The surface this binder covers is a mostly helical patch of small and hydrophobic side chains, with charged residues at its margins. It belongs to a TfoX N-terminal domain-containing protein from Paracoccaceae, and the binder is a 124-residue nanobody.

Target sequence: MAWDEAVAQRIRTALGPLAAETVERKMFGGLCFLLRGHMLGGASGAGMGGGALLRVGPEGEAEALALPGVAPMILRGRPMRGFVKLSPQAAADPGTLPRLVALAAAFTAALPPK

Starting nanobody: QVQLQESGGGLVQAGGSLRLSCTVSGRTSSIFRMGWFRQAAGKGREFVAAMFWFNGATYHTDSVKGRFTISKDSAKNTMYLQMNSLKPEDTAVYYCAHRRLVGPFSISERLLNWGQGTQVTVSS

Structure prediction before any mutation:
């Protein structure tokens, strides 16, 4: 299963200058972006419903969930705190994806490097 | 420390246009999110528009969407609010605000630094 490369490219574009500081890894059928060893998010694989996953952090979660097509990330019936899932439509929306990538970048950049 | 100074306010007739500027100085490398708020007489401050500084992503409150545009000139460390099709209900003191990057990131008003404000008055 592969991810939508268009979503991956939109994440790179939304990261702007930070994109060069990220490492991209294939994980869980998708493409994961790591900033200084911390998972920032990624393009979700087709087997996981596509779209995107973003680690906006606990304090960014309420802002993110207020946007259409953004839901809590649920893993085995339990929400993953600080993670949101974007539908394919939300991941394509220029009013949604760049905003949420910015929240994820801010949260991740504030973490101590690994 | 980030210092913010608004300019460009004034008196304008309904239907007119005005451009506000917010000049940013000090530790500009700490800027993550900038925004415009406004306060009409006798009311609390309300959100108008915001921009994420590093990637240019923007968003607006519904009442100004399509009429107001937020932008920046990075070379001048200046954020702008272009206000078109102005209405009397847009009359307010407009403040620019800086959102301090602290981890984890917070959207609380207590983490905002404010400028001094600039009056916009829209006459009928």

Every structure and every effect on binding described here is a computed prediction, not a measurement. Residues are numbered sequentially along each chain, without an antibody numbering scheme, and mutations always belong to the binder.

At the start, the binder's CDR2 loop makes most of the contacts. Its F52 lies on target R99, A102 and L103, and its F54 on target L15, L18 and A102. Binder N55 hydrogen-bonds to the target backbone at A14 and P98, while binder A57 and Y59 rest on target P98 and R99, respectively. From CDR1, F32 touches target A106, and R33 forms a salt bridge with target E63 while sitting near the like charge of target R99.

The first round evaluates F32A/F52A, which is predicted to hurt binding badly compared with the starting design. Two phenyl rings shrink to methyl groups, which could hardly cover the same stretch of target helix from R99 to A106. No reliable bound structure emerges. Lost hydrophobic contact is a plausible cause, but we cannot divide the blame between the two positions.

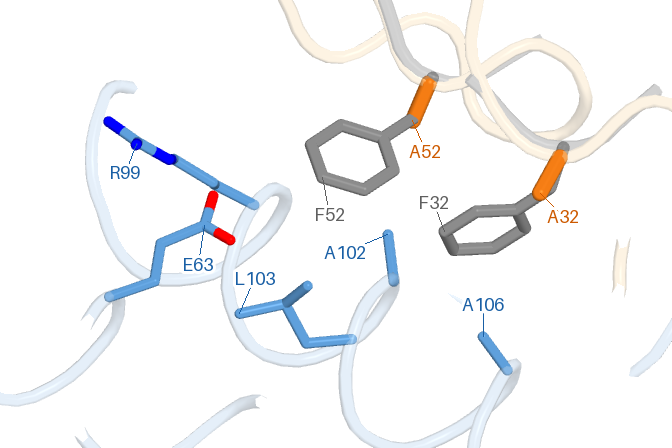
F32A/F52A laid onto the earlier pose near target R99, A102, L103 and A106, with old side chains gray, new ones orange and target residues blue. Here and below, any dashes link polar atoms that lie close in one sampled model; only those that persist from model to model count as bonds in the text.

Next comes F32T/F54L, and the predicted outcome is a large loss of affinity. Threonine puts a small polar group where the binder touched target A106. Leucine keeps position 54 hydrophobic, but lacks the broad, flat ring that lay across target L15, L18 and A102. The complex can no longer be modelled with confidence, and the starting design remains the best so far.

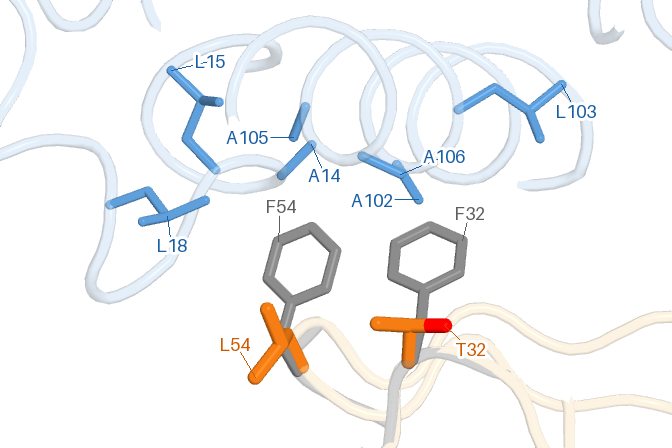
F32T/F54L overlaid on the earlier pose, with target L15, L18, A102 and A106.

F32Y/F105N sharply weakens predicted binding. Tyrosine adds only a hydroxyl to the ring beside target A106, and binder F105, in CDR3, had no steady contact to lose. Still, the binder finds no dependable placement. The contacts do not explain this; F105 may help support its own loop.

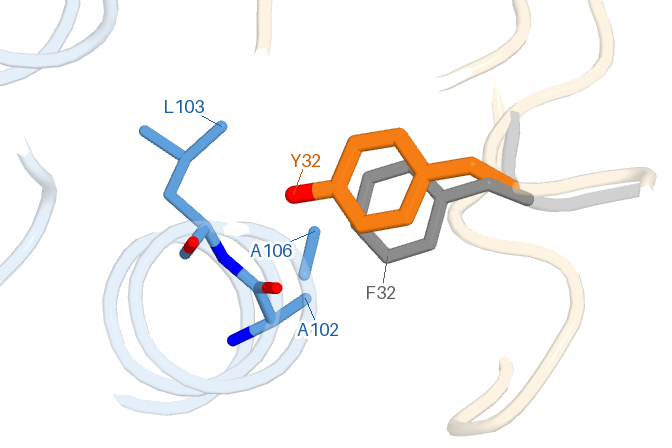
F32Y overlaid on the earlier pose, beside target A102, L103 and A106.

As far as predicted binding goes, F32L/N55D is strongly detrimental. Leucine offers target A106 a smaller hydrophobic group, and aspartate replaces the amide that bonded to the backbone of target A14 and P98. Asparagine can donate hydrogen bonds to backbone carbonyls, whereas a charged aspartate cannot. That may be why no convincing complex appears, although neither mutation is tested alone.

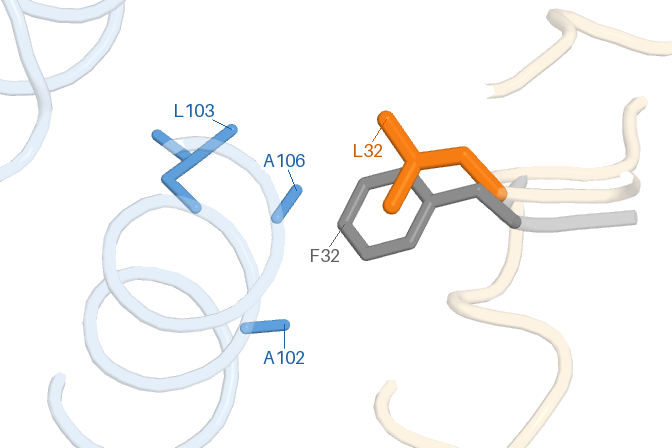
F32L overlaid on the earlier pose, near target A102, L103 and A106.

As for R33H/L101I, the binder is expected to end up binding much worse. Histidine is shorter than arginine and mostly uncharged, so it is a poor substitute in the salt bridge to target E63. Binder L101, in CDR3, had no regular partner on the target. The placement becomes uncertain, and losing the charge pair is the more obvious suspect.

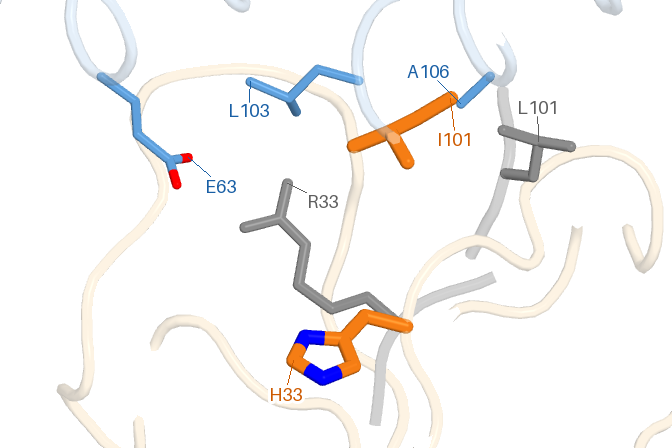
R33H/L101I shown with target E63, L103 and A106.

The next round evaluates R33Y/F54M, which hurts predicted binding severely. Tyrosine cannot form the salt bridge with target E63, and methionine puts a flexible chain in place of the rigid ring against target L15, L18 and A102. With two separate contact points altered, either could account for the lack of a trustworthy bound structure.

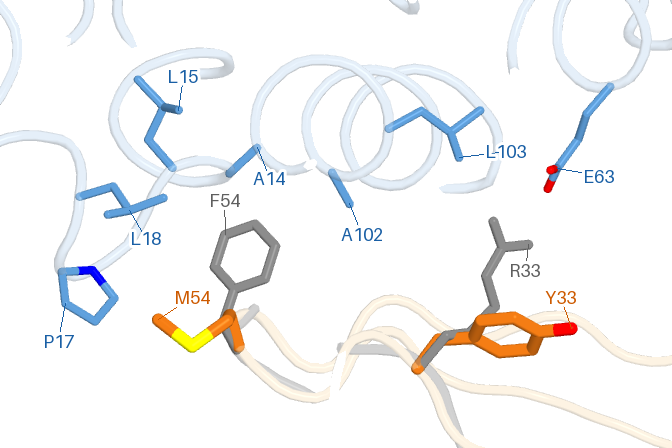
R33Y/F54M overlaid on the earlier pose, with target L15, L18, E63 and A102.

For F54I/S106N, the predicted outcome is a steep loss of affinity. Isoleucine branches close to the backbone and may not reach across the target's two leucines as phenylalanine does. Binder S106, in CDR3, made no lasting contact with the target. The model settles on no clear binding position.

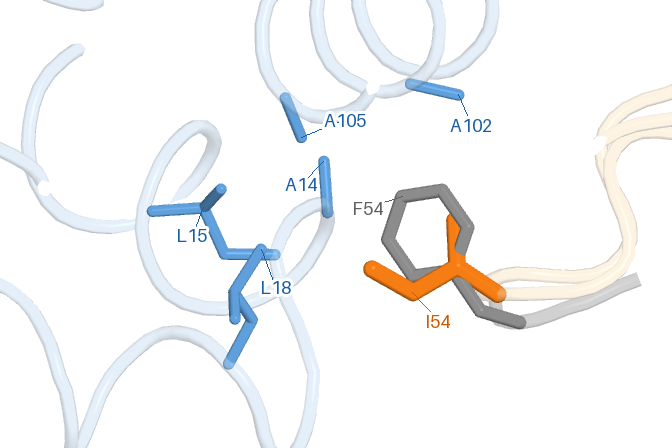
F54I shown with target L15, L18, A102 and A105.

F54R/S106N greatly weakens binding in the prediction. Arginine brings a charge to the nonpolar patch of target L15, L18 and A102, which offers nothing to neutralize it. Again there is no reliable complex. This round and the previous one share S106N, so a cost from that mutation cannot be excluded.

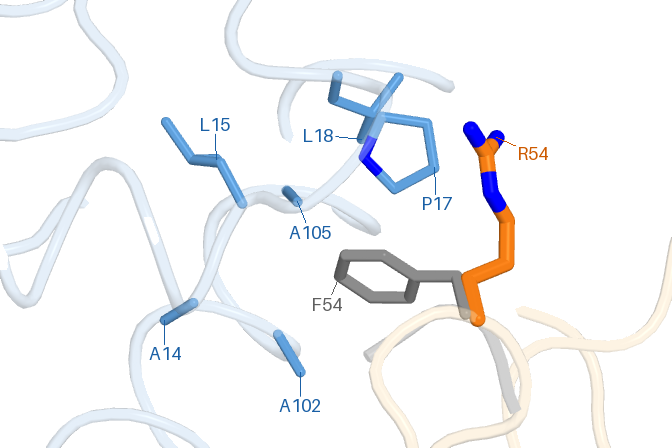
F54R overlaid on the earlier pose, among target L15, P17, L18 and A102.

Where modelled binding is concerned, F54L/S106Y is highly detrimental. Binder position 106, which was not steadily touching the target, gains a bulky ring, while position 54 loses the one that was. The bound arrangement is unresolved. Leucine at 54 has now fared poorly with two different partners, which suggests that hydrophobicity alone is not enough there. The starting design still stands.

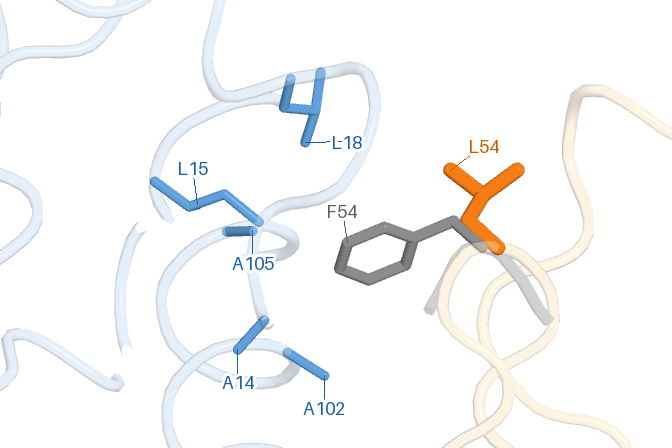
F54L overlaid on the earlier pose, facing target L15, L18, A102 and A105.

With L101G/V102Y, the binder ends up binding much better in the prediction. Neither of these CDR3 residues had a steady contact before, and G101 still has none. Binder Y102, however, hydrogen-bonds to the target backbone at V56, G57, E59 and G60, and packs against those residues and target L103, A106 and F107. Binder R33 is also no longer close to target R99.

Tyrosine suits such a site because its ring can lie against nonpolar side chains while its hydroxyl meets exposed backbone. It probably supplies much of the gain, though the flexibility of G101 may help it get there. Both mutations are carried forward in the new best design so far.

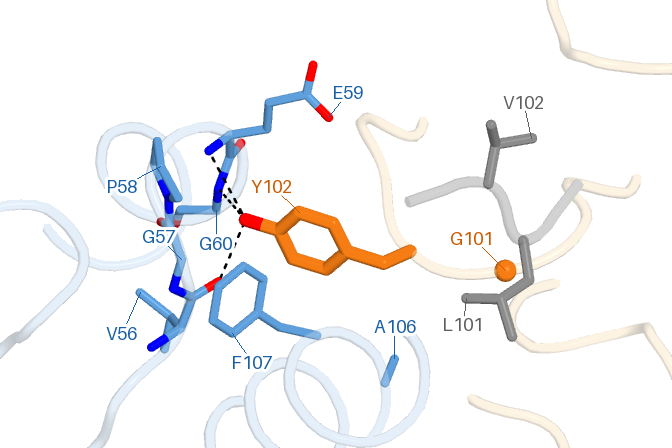
L101G/V102Y with the old binder laid onto the new pose, near target V56 to G60, A106 and F107.

Binding is next evaluated for N55F/G103R, which is predicted to hurt it substantially. Binder F55 gives up the backbone hydrogen bonds to target A14 and P98 and packs on target L18, A102 and A105, while binder F54 loses its contacts with target L15, L18 and A102. In CDR3, R103 turns a glancing contact with target E59 into a salt bridge, and P104 now touches target E63. The new ring appears to displace its neighbor, and the added contacts do not make up for what is lost.

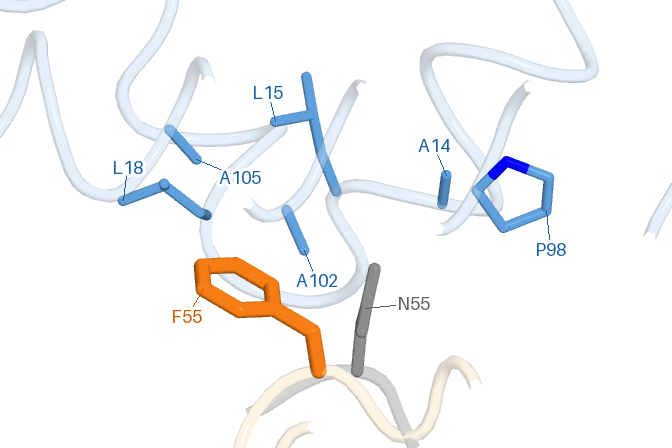
N55F shown with target A14, L15, L18, P98, A102 and A105.

Now take R33Y/F52M, whose predicted outcome is a major loss of affinity. The binder gives up its charged partner for target E63 and the ring lying on target R99, A102 and L103. No credible complex results. Binder Y102 is still present, so it seems unable to hold the interface against this pair of changes.

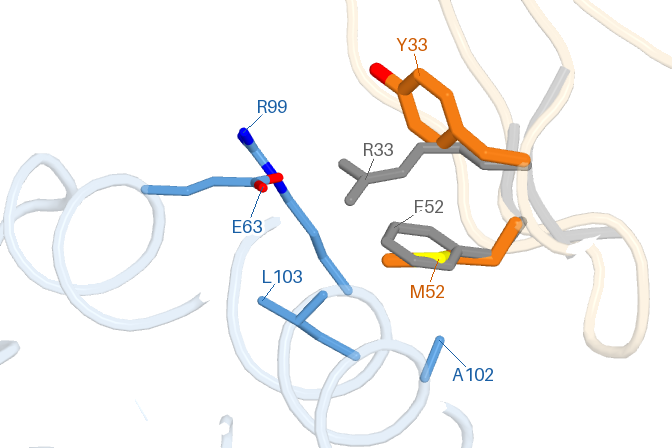
R33Y/F52M overlaid on the earlier pose, with target E63, R99, A102 and L103.

F52I/A57L is predicted to weaken binding drastically. Isoleucine presents a smaller, branched surface to target R99, A102 and L103, while leucine adds bulk where binder A57 already met target P98. The model cannot place the binder with confidence. A gap at one position or crowding at the other could be responsible.

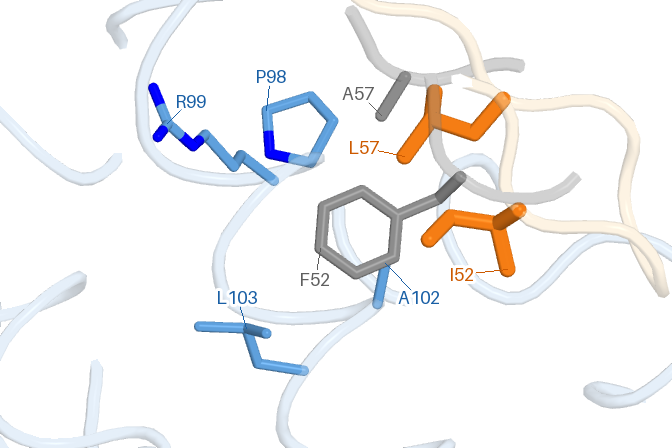
F52I/A57L shown against target P98, R99, A102 and L103.

For binding the target, Y59G/G103K is computed to be very detrimental. Glycine removes the binder ring that rested on target R99 and leaves only a faint contact, although binder A57 now reaches that arginine. Binder K103 packs on target E59 and forms a salt bridge with it. Meanwhile, binder Y102 loses its hydrogen bonds to target V56 and G57 and its packing on V56. Twice now, a new salt bridge to target E59 has come with lost contacts elsewhere and a worse design.

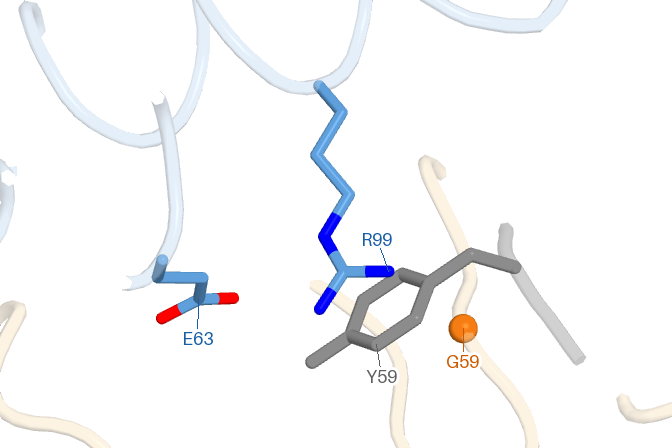
Y59G shown with target E63 and R99.

As for F54I/N55Y, predicted binding ends up far worse. In the best design so far, binder F54 covers target L15, L18, A102 and A105, and N55 bonds to the target backbone beside it. These mutations remove both the ring at 54 and the amide at 55, and no dependable complex is found. A ring one position along is apparently no replacement.

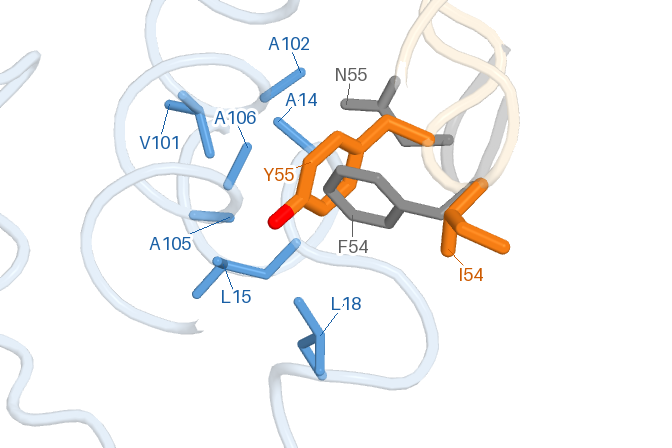
F54I/N55Y overlaid on the earlier pose, with target A14, L15, L18, A102 and A105.

The following round evaluates F32D/P104S, which is predicted to help binding greatly. Binder F32 lay against target A106, but D32 has no steady target contact. In CDR3, S104 only grazes target E59, just as the proline did. The contacts do not explain the gain; a change in how the loops sit is one possibility.

Notice that this design does without a ring at 32, so the earlier losses involving that position may reflect the accompanying mutations or the older CDR3. Both mutations are kept, giving a new best design so far.

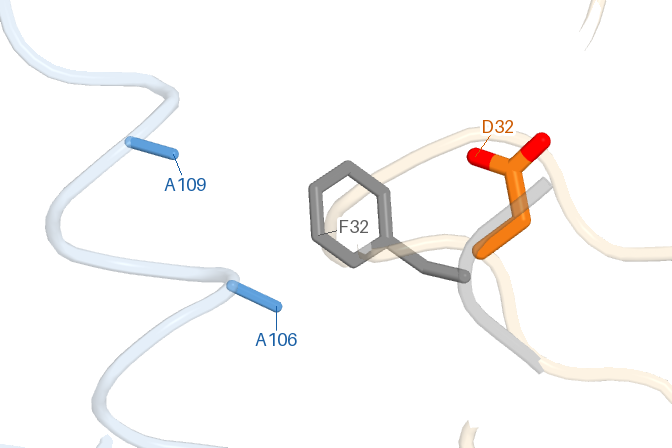
F32D shown near target A106 and A109.

Next is R33V/F54L, and the predicted outcome is a heavy loss of affinity. The binder adopts a different pose, in which neither new side chain keeps steady contact with the target. The salt bridge to target E63 is gone, as is position 54's packing on target L15, L18, A102 and A105. This suggests that one or both original residues help set the binder's orientation.

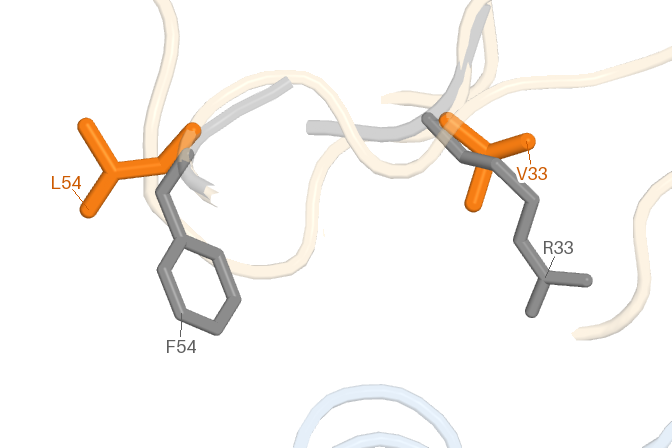
R33V/F54L with the old binder laid onto the new pose, where no target residue is close enough to be drawn.

F52H/Y59L markedly weakens the expected binding. Histidine keeps a ring at binder position 52, but a smaller and more polar one, facing target A102 and L103. Leucine removes the aromatic face that binder Y59 offered to target R99. Either change could loosen the grip of CDR2 on this helix, and no bound structure is predicted reliably.

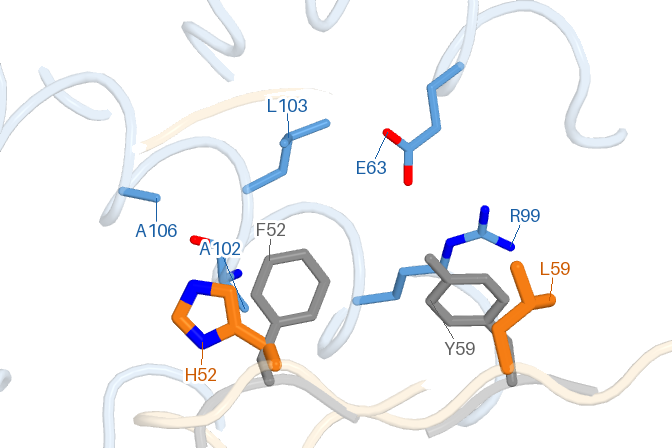
F52H/Y59L overlaid on the earlier pose, with target R99, A102 and L103.

As far as predicted binding goes, Y59F/Y102E is deeply detrimental. Phenylalanine keeps the ring beside target R99 and drops only a hydroxyl. Glutamate at binder position 102 is the bigger change: it removes the ring from target L103, A106 and F107, cannot donate hydrogen bonds as tyrosine does, and brings a negative charge toward target E59. It is the likelier reason that the binder loses any well-defined position.

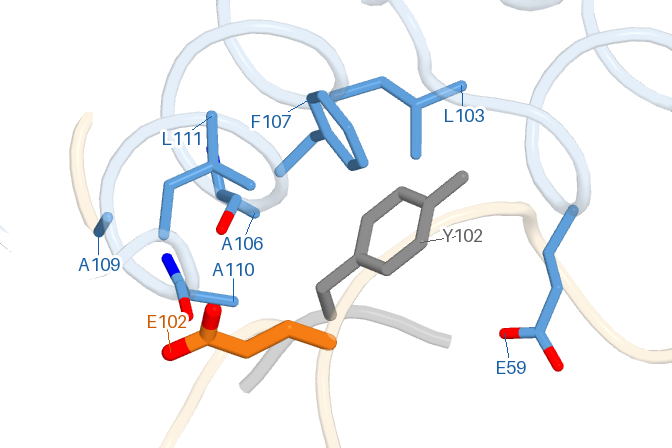
Y102E overlaid on the earlier pose, near target E59, L103, A106 and F107.

The best design overall carries F32D/L101G/V102Y/P104S. It is predicted to bind far better than the start, with a confidently modelled interface in which binder I31 now touches target A106.

Final nanobody: QVQLQESGGGLVQAGGSLRLSCTVSGRTSSIDRMGWFRQAAGKGREFVAAMFWFNGATYHTDSVKGRFTISKDSAKNTMYLQMNSLKPEDTAVYYCAHRRGYGSFSISERLLNWGQGTQVTVSS

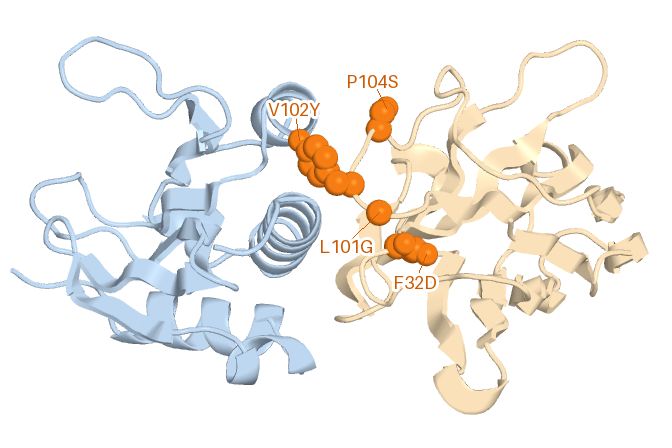
The whole final complex, with the target pale blue, the binder pale orange and side chains that differ from the start as orange spheres.

What does this target want from a binder? Since mutations always come in pairs, the preferences at single positions are inferences. The predictions favor a tyrosine at binder position 102, with its ring against target L103, A106 and F107 and hydrogen bonds to the target backbone between V56 and G60. They also favor phenylalanine at binder 52, over target A102 and L103, and at binder 54, over target L15, L18, A102 and A105. Around this core, they support keeping the binder's N55 for the target backbone at A14 and P98, its R33 for target E63, its small A57 against target P98 and its Y59 against target R99. Binder position 32 need not touch the target in the final design.

The predictions argue against aliphatic or polar replacements for the three core rings, against a bulky ring at binder 55, and against a negative charge at binder 102. Nor do they favor gaining a salt bridge to target E59 at the expense of established packing and backbone hydrogen bonds.